The target was a PTS EIIA type-2 domain-containing protein from Candidatus Glassbacteria, possibly one domain of it.

Target sequence: MRLMDFISRENVAPDIKARNKEELLTELVGMLHTCGKIGDPAPLVKSLLEREKIMTTGIGRGIAVPHAVSPEVKDQSIILGRIPEGAEYESLDRAPVYFVFLLVGPPEEASIHLKTLARISRLIQHTNFVESIKKAVTAEDILKILAEEDGKHAG

Starting design, a 69-residue minibinder with two helices: DEEEEEEEEEEYLEVREADPYDIAIFRALQKAVQGDDGGDKDDVREFDRALDRLVERYERFQEERRRRR

Modelled complex:
């Protein structure tokens, strides 16, 4: 399984203006709605916020991985977001979030959801990836960096 | 130590079948971030192995459920 199987240019938002967690999640889920991946965005935003209350997905180094499994989602989907000004996210290191991996999927694909979450977590742990993604400016730059790192671990 | 982790995982199963594995992944990631000694490669490998074990455990759990249907 490769992350790039779920990501194309339309799944990348290189210039998000959201300033806090709720605004960020609302904007990202709105992209899924516009792409036809979900019907009503409100239940998914609520599920994402509820997951955040259990344990923040803002893991530090300016990155968050909001995620949820919900019946509203037709197929597993990933949105990549870059927030140049930073969003307040209650991250573990108390720093703003500058890059986000949104991962949502239907309940029937829970195993794929967990595998994808684990794969994203591996990429985040890799120091060169995080620094490279912070320097990216365009959606194409973000996709290129991700595809390169994803290829190193897929075999 | 491992018994305490298993008890926490079982407690979360009352909510959703995948939730304990999700939480375990993020707990492992938190430990990796807190132990930041400049990206020690042994720490990265240990993190990867822990993730593989969590995913494999969940997949075995799901396979056993499908066989009972």
């Amino acid at each position: 399984m490769r992350l790039m199987d779920f990501i194309s240019r339309e799944n990348v938002a290189p210039d998000i203006k959201a300033r806090n967690k709720e605004e960020l999640l609302t904007e990202l889920v709105g992209m899924l709605h516009t792409c036809g991946k979900i019907g009503d965005p409100a239940p998914l935003v609520k599920s994402l916020l509820e997951r955040e209350k259990i344990m923040t997905t803002g893991i530090g180094r300016g990155i968050a991985v909001p995620h949820a499994v919900s019946p509203e989602v037709k197929d597993q989907s990933i949105i990549l977001g870059r927030i140049p000004e930073g969003a307040e996210y209650e991250s573990l290191d108390r720093a703003p979030v500058y890059f986000v991996f949104l991962l949502v999927g239907p309940p029937e694909e829970a195993s794929i959801h967990l595998k994808t979450l684990a794969r994203i977590s591996r990429l985040i742990q890799h120091t060169n990836f995080v620094e490279s993604i912070k320097k990216a400016v365009t959606a194409e730059d973000i996709l290129k960096i991700l595809a390169e790192e994803d290829g190193k671990h897929a075999g | 130590d491992e018994e305490e982790e298993e008890e926490e995982e079982e407690e979360y199963l009352e909510v959703r079948e995948a939730d304990p594995y999700d939480i375990a992944i993020f707990r492992a990631l938190q430990k990796a971030v807190q132990g930041d000694d400049g990206g020690d490669k042994d720490d990265v490998r240990e993190f990867d192995r822990a993730l593989d074990r969590l995913v494999e455990r969940y997949e075995r759990f799901q396979e056993e459920r499908r066989r009972r249907r």

The site combined a largely nonpolar surface around target M55, I59, L114 and L117 with polar and charged target residues, including R51, H67, E108 and R122. All structures and outcomes here were computed, and none was measured.

## Trial 1: D19Y

For predicted binding, D19Y was inconsequential, and the starting design remained the baseline, the best design so far. Neither aspartate nor tyrosine at this helix 1 position made steady contact with the target.

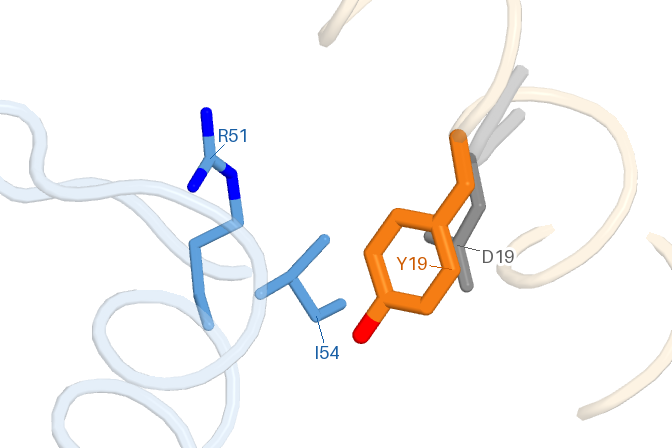
D19Y near target R51 and I54, with the old side chain gray, the new one orange and target residues blue. Throughout, dashed lines are the polar contacts of just the one model drawn; only those that persist from model to model count as bonds in the text.

## Trial 2: Y21M/I25L

Per the model, Y21M/I25L probably lowered affinity, and it was dropped. In helix 1, Y21 had rested against target L114 and I25 against target L117. The variant could not be placed reliably. Losing the ring or changing the branching may have loosened this nonpolar fit.

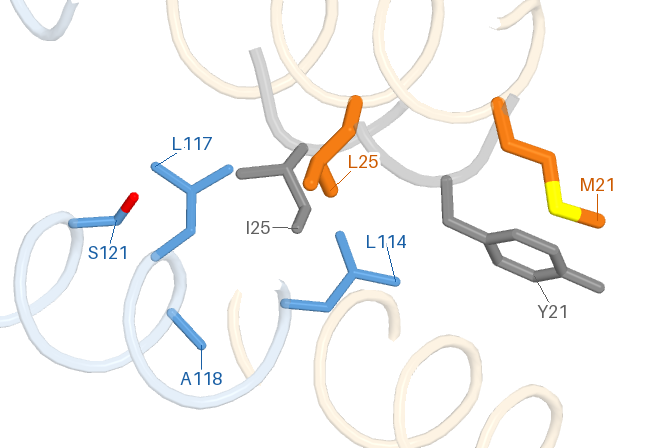
Y21M/I25L with target L114, L117, A118 and S121.

## Trial 3: I23P/F26L

Placed in the baseline, I23P/F26L seemed unfavorable to modelled binding and was discarded. I23 had touched target I54 and M55, while F26 lay among target T57, I59, V65, H67 and L117. No dependable pose emerged. Proline lacks a backbone hydrogen-bond donor and may have disturbed helix 1, but its effect was not isolated.

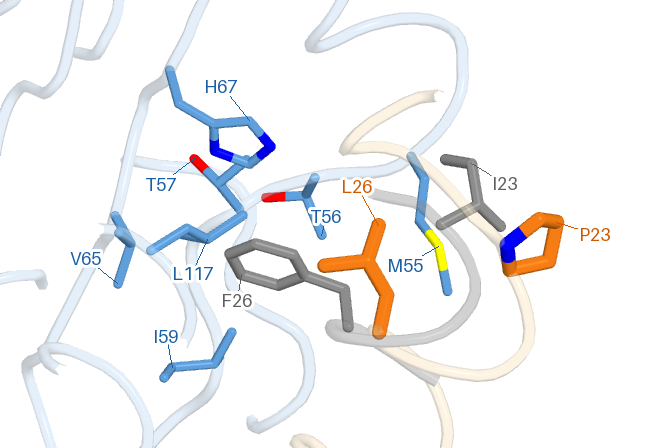
I23P/F26L with target M55, T57, I59 and H67.

## Trial 4: G39E

The thing to know about G39E was that it left the predicted interaction much the same. Both residues only grazed target T127 from the binder's loop, and the baseline stood.

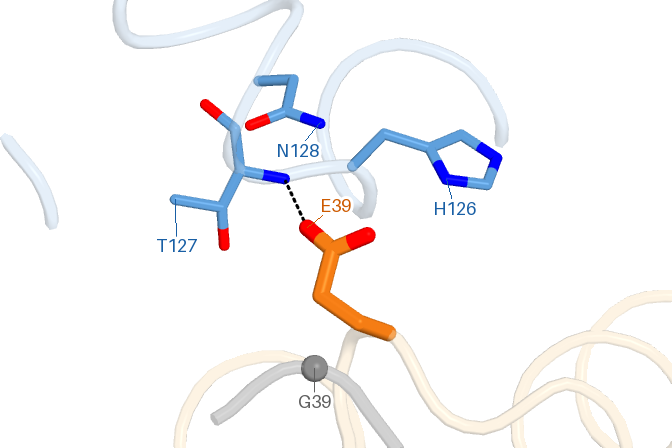
G39E with target H126, T127 and N128.

## Trial 5: R27L/L29Y/A32Q/Y58M

R27L/L29Y/A32Q/Y58M was expected to lower affinity and was not kept. In helix 1, R27 had met target M55, L29 target I59 and S121, and A32 target Q125. Y58 in helix 2 had covered target A110, S111 and L114. The new pose was uncertain, leaving crowding at binder positions 29 and 32, or loss of the Y58 ring, as possible causes.

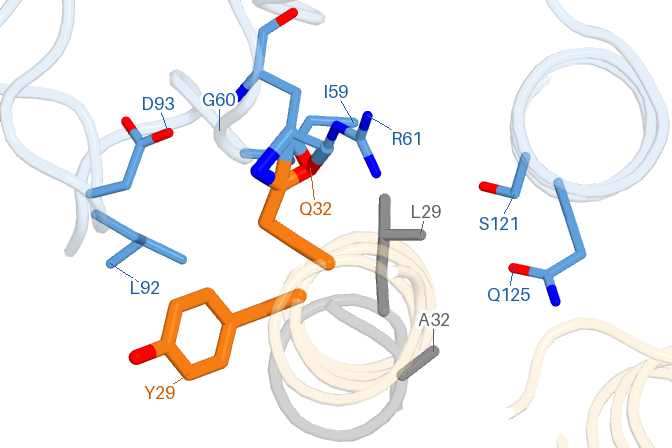
L29Y/A32Q with target I59, R61, S121 and Q125.

## Trial 6: D22E/I23Q

For predicted binding, D22E/I23Q was beneficial and became the baseline. D22 in helix 1 had formed a salt bridge with target R51 and a hydrogen bond with target H67. E22 kept the bridge, lay against target H67 and L114, and hydrogen-bonded to target H113, plausibly through its longer reach. Q23 gave up packing on target I54 and M55 and only brushed target R51. Elsewhere, binder D48 gained a hydrogen bond to target H126, while binder F26 lost target L117. Neither edit could be credited alone.

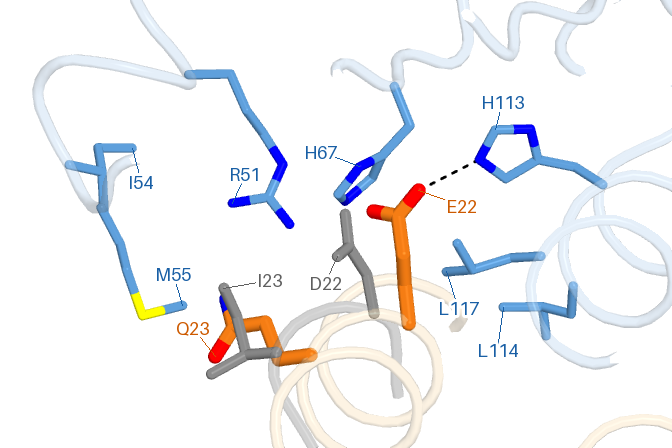
D22E/I23Q with target R51, M55, H67 and H113.

## Trial 7: A50G

Per the model, A50G probably boosted affinity, and it was carried forward. Neither residue at this helix 2 position touched the target steadily, so the contacts did not explain the gain.

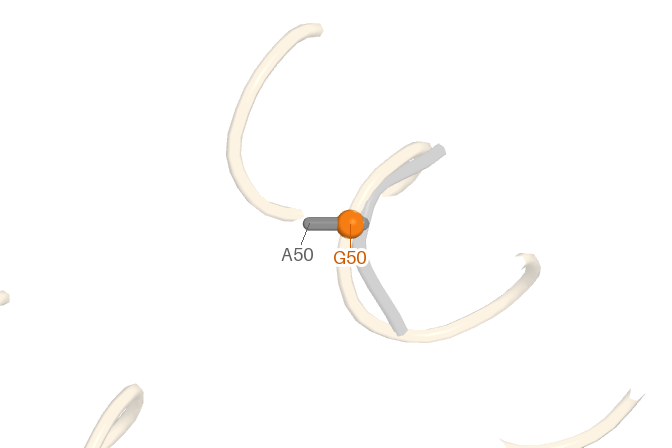
A50G, with no target residue close enough to draw.

## Trial 8: V33N/F47T

In the baseline, V33N/F47T seemed strongly unfavorable to computed binding and was rejected. V33 in helix 1 had contacted target I59 and R61, and F47 in helix 2 target S121 and Q125. The variant had no reliable placement. Both edits replaced nonpolar side chains with polar ones, which likely cost packing.

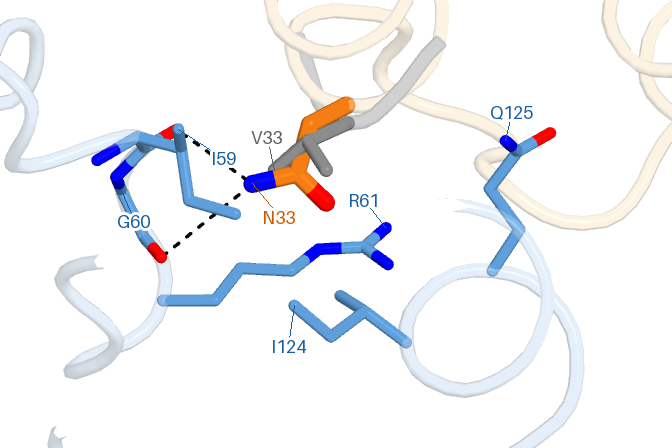
V33N with target I59, R61, I124 and Q125.

## Trial 9: E5R/D19Y/G39E/Q62V

E5R/D19Y/G39E/Q62V strengthened the predicted interaction, and all four edits were kept. By now D19 formed a salt bridge with target R51, and Y19 packed against that arginine instead, as aromatic rings often do. Binder positions 5 (helix 1) and 62 (helix 2) made no steady contact before or after, and E39 lost the faint touch on target T127. D19Y and G39E had each been neutral in the starting design, so the source of the gain stayed unclear.

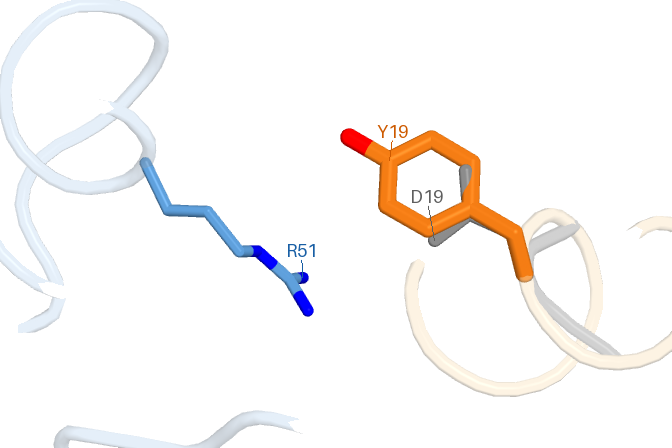
D19Y with target R51.

## Trial 10: E11L

E11L was expected to raise affinity and joined the baseline. E11 in helix 1 had held its negative charge near target E108, whereas L11 packed against target P107 and E108. Trading repulsion for nonpolar contact probably outweighed two lost contacts, binder F26 with target M55 and binder V55 with target L114.

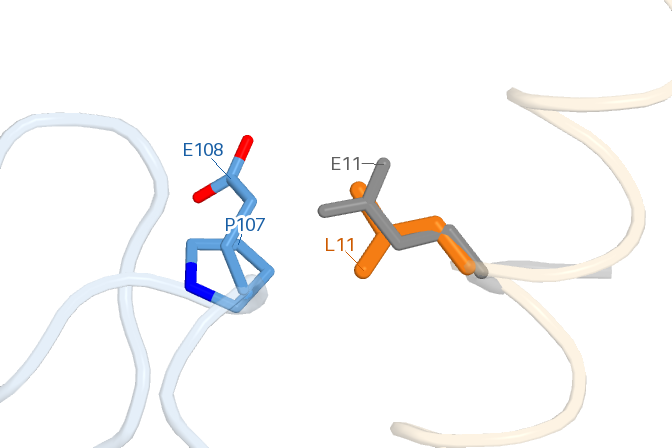
E11L with target P107 and E108.

## Trial 11: E14I/V15A

For predicted binding, E14I/V15A was very harmful and was dropped. Position 14 in helix 1 made no steady contact either way. A15 still reached target P107, as V15 had, but binder L11 lost that proline and binder E59 lost a hydrogen bond to target S111. The smaller alanine may have weakened this patch, though E14I could also have contributed.

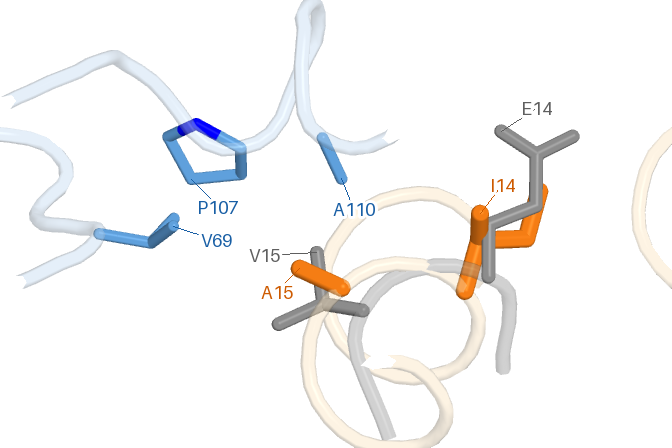
E14I/V15A with target V69, P107 and A110.

## Trial 12: Y19R/F26L/Q30V/D48S

Per the model, Y19R/F26L/Q30V/D48S probably did not alter affinity, so the baseline stayed. R19 lost the contact with target R51. L26 kept target T57 and I59 but exchanged V65 and H67 for M55. V30 added target I59 to L92, and S48 stayed against target R122 without the hydrogen bond to target H126. Elsewhere, binder D36 gained a salt bridge with target R61, while binder E22 lost target H67 and H113. Gains and losses may have cancelled.

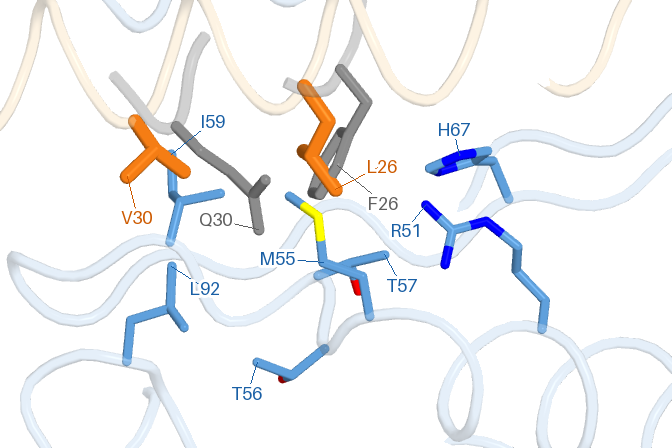
F26L/Q30V with target M55, T57, I59 and L92.

## Trial 13: V33L

V33L seemed unfavorable to modelled binding and was not adopted. Like valine, leucine contacted target I59 and R61 and made a backbone hydrogen bond to the latter. Farther along helix 1, E22 lost target H67 and H113 while gaining target L117. The larger side chain may have shifted the helix.

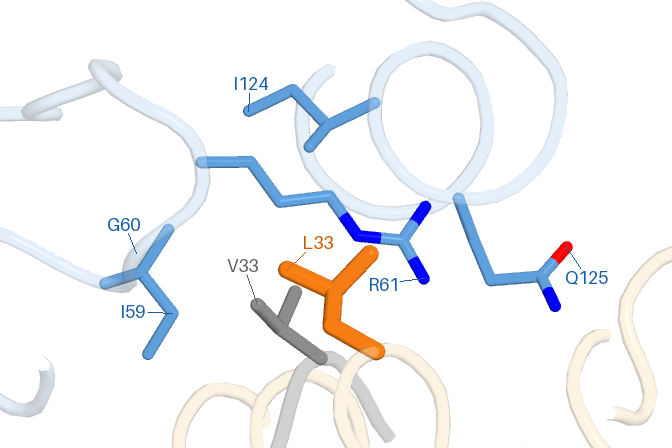
V33L with target I59, R61, I124 and Q125.

## Trial 14: E7Y

E7Y left the predicted interaction essentially alone, and the baseline was unchanged. E7 in helix 1 had made no steady contact, and tyrosine merely skimmed target E108. Binder F26 regained target M55 without evident benefit.

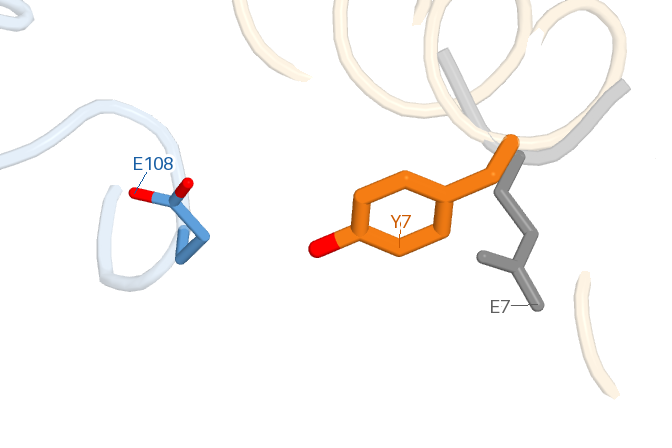
E7Y with target E108.

## Trial 15: E22L/L29I/F47D/E59Q

E22L/L29I/F47D/E59Q was expected to lower affinity sharply and was discarded. E22 and E59 had formed salt bridges with target R51 and K115, respectively. L29 had touched target I59, S121 and I124, and F47 target S121, R122 and Q125. No trustworthy pose remained. Removing both bridging charges and replacing a packed ring with aspartate were plausible but inseparable causes.

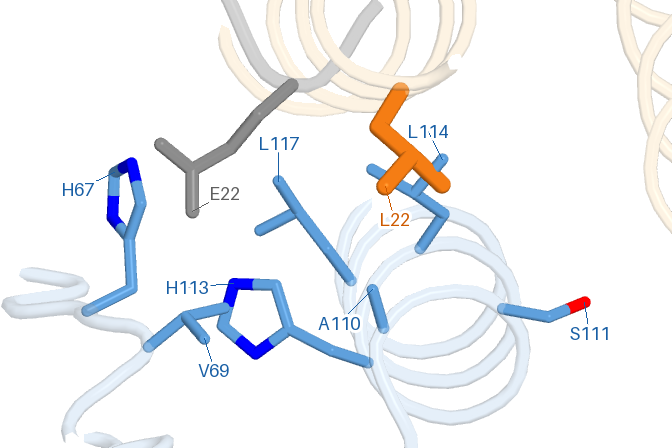
E22L, with the variant laid onto the earlier design's pose, near target H67, H113, L114 and L117.

## Trial 16: Y21E

For predicted binding, Y21E was very harmful and was rejected. Y21 had covered target L114, and the variant could not be positioned with confidence. A charged glutamate was presumably a poor partner for that leucine.

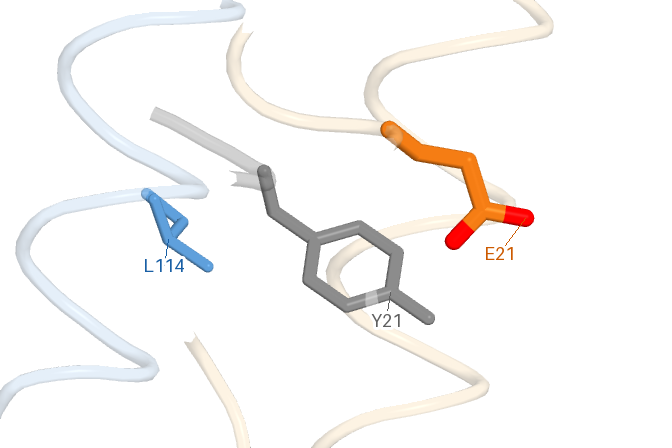
Y21E, with the variant laid onto the earlier design's pose, near target L114.

## Trial 17: E7Y/I25V/F26I/D48H

Per the model, E7Y/I25V/F26I/D48H probably boosted affinity, and it became the baseline. Y7 again grazed target E108. V25 kept target L117 but lost L114 and A118, while I26 kept target H67 and exchanged T57, I59 and V65 for M55. In helix 2, H48 replaced the hydrogen bond to target H126 with backbone and side-chain bonds to target R122. Binder Q23 also gained target M55, and binder E22 lost target H113. The new bonds or the repacking of helix 1 may have helped, but no edit could be singled out.

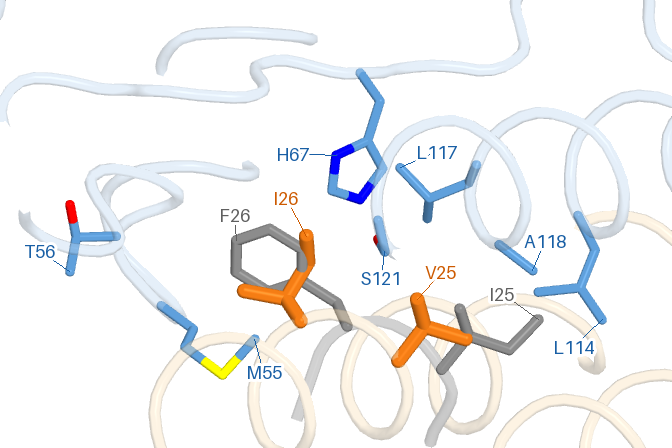
I25V/F26I with target M55, H67, L114 and L117.

## Trial 18: V15A

Placed alone in the baseline, V15A seemed unfavorable to computed binding and was dropped. V15 had spanned target V69 and P107, but alanine reached only P107. Binder L11 lost that proline too, as in trial 11, suggesting that valine's bulk helped seat this part of helix 1.

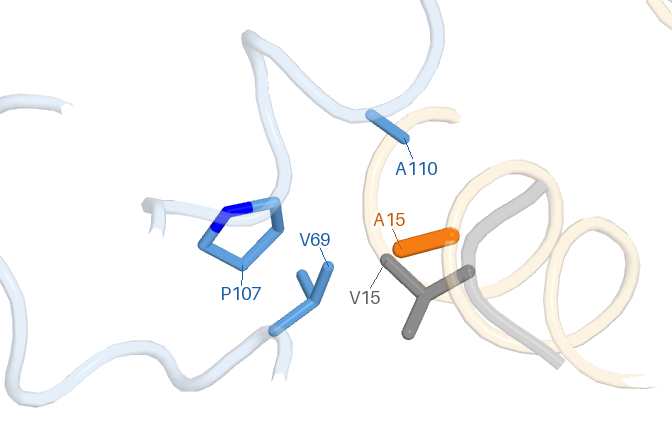
V15A with target V69, P107 and A110.

## Trial 19: Y7R/Q34N/Y58L/E63A

Y7R/Q34N/Y58L/E63A greatly weakened the predicted interaction and was not kept. Y7 and Q34 had only brushed target E108 and L92, respectively, and E63 had no steady contact. Y58 had lain against target A110, S111 and L114, making loss of its ring the likeliest cause, although the pose was uncertain and that edit was never isolated.

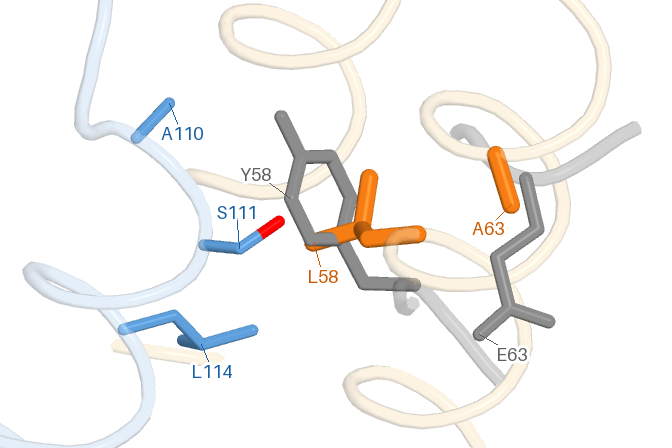
Y58L/E63A, with the variant laid onto the earlier design's pose, near target A110, S111 and L114.

## The final design

The best design came from trial 17 and carried E5R/E7Y/E11L/D19Y/D22E/I23Q/I25V/F26I/G39E/D48H/A50G/Q62V. It was predicted to bind far better than the start, with a confidently modelled interface.

Final sequence: DEEEREYEEELYLEVREAYPYEQAVIRALQKAVQGDDGEDKDDVREFHRGLDRLVERYERFVEERRRRR

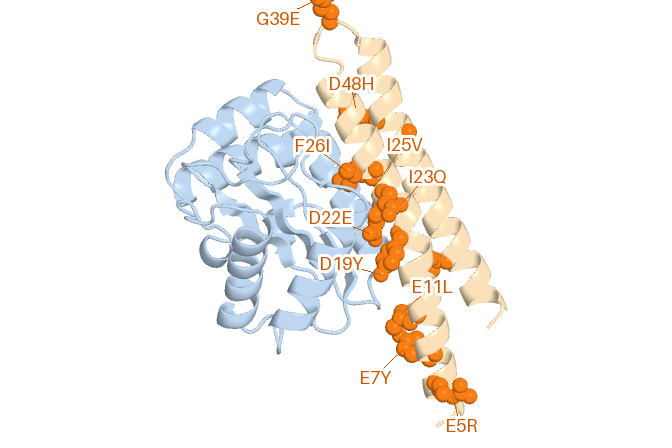
The final complex, with the target pale blue, the binder pale orange and side chains that differ from the start as orange spheres.

## What the predictions favored

On helix 1, the predictions favored nonpolar L11 and V15 around target P107, tyrosine at 21 against target L114, and glutamate at 22 bridging to target R51, which binder Y19 also contacted. Nonpolar residues at binder positions 25, 26, 29 and 33 covered target L117, M55 and I59. Position 26 accepted leucine or isoleucine alongside other edits, whereas 33 preferred valine to leucine.

On helix 2, the favored design kept aromatic F47 against target S121 and Q125, and Y58 against target A110, S111 and L114, though both were tested only in combined edits. Binder H48, L51 and D52 engaged target R122 through hydrogen bonds, packing and a salt bridge.

The predictions argued against an acidic residue at binder position 11 or 21, alanine at 15 and leucine at 33. Less certainly, they disfavored proline at 23, loss of the charge at 22, polar residues at 33 or 47, and removal of the ring at 58.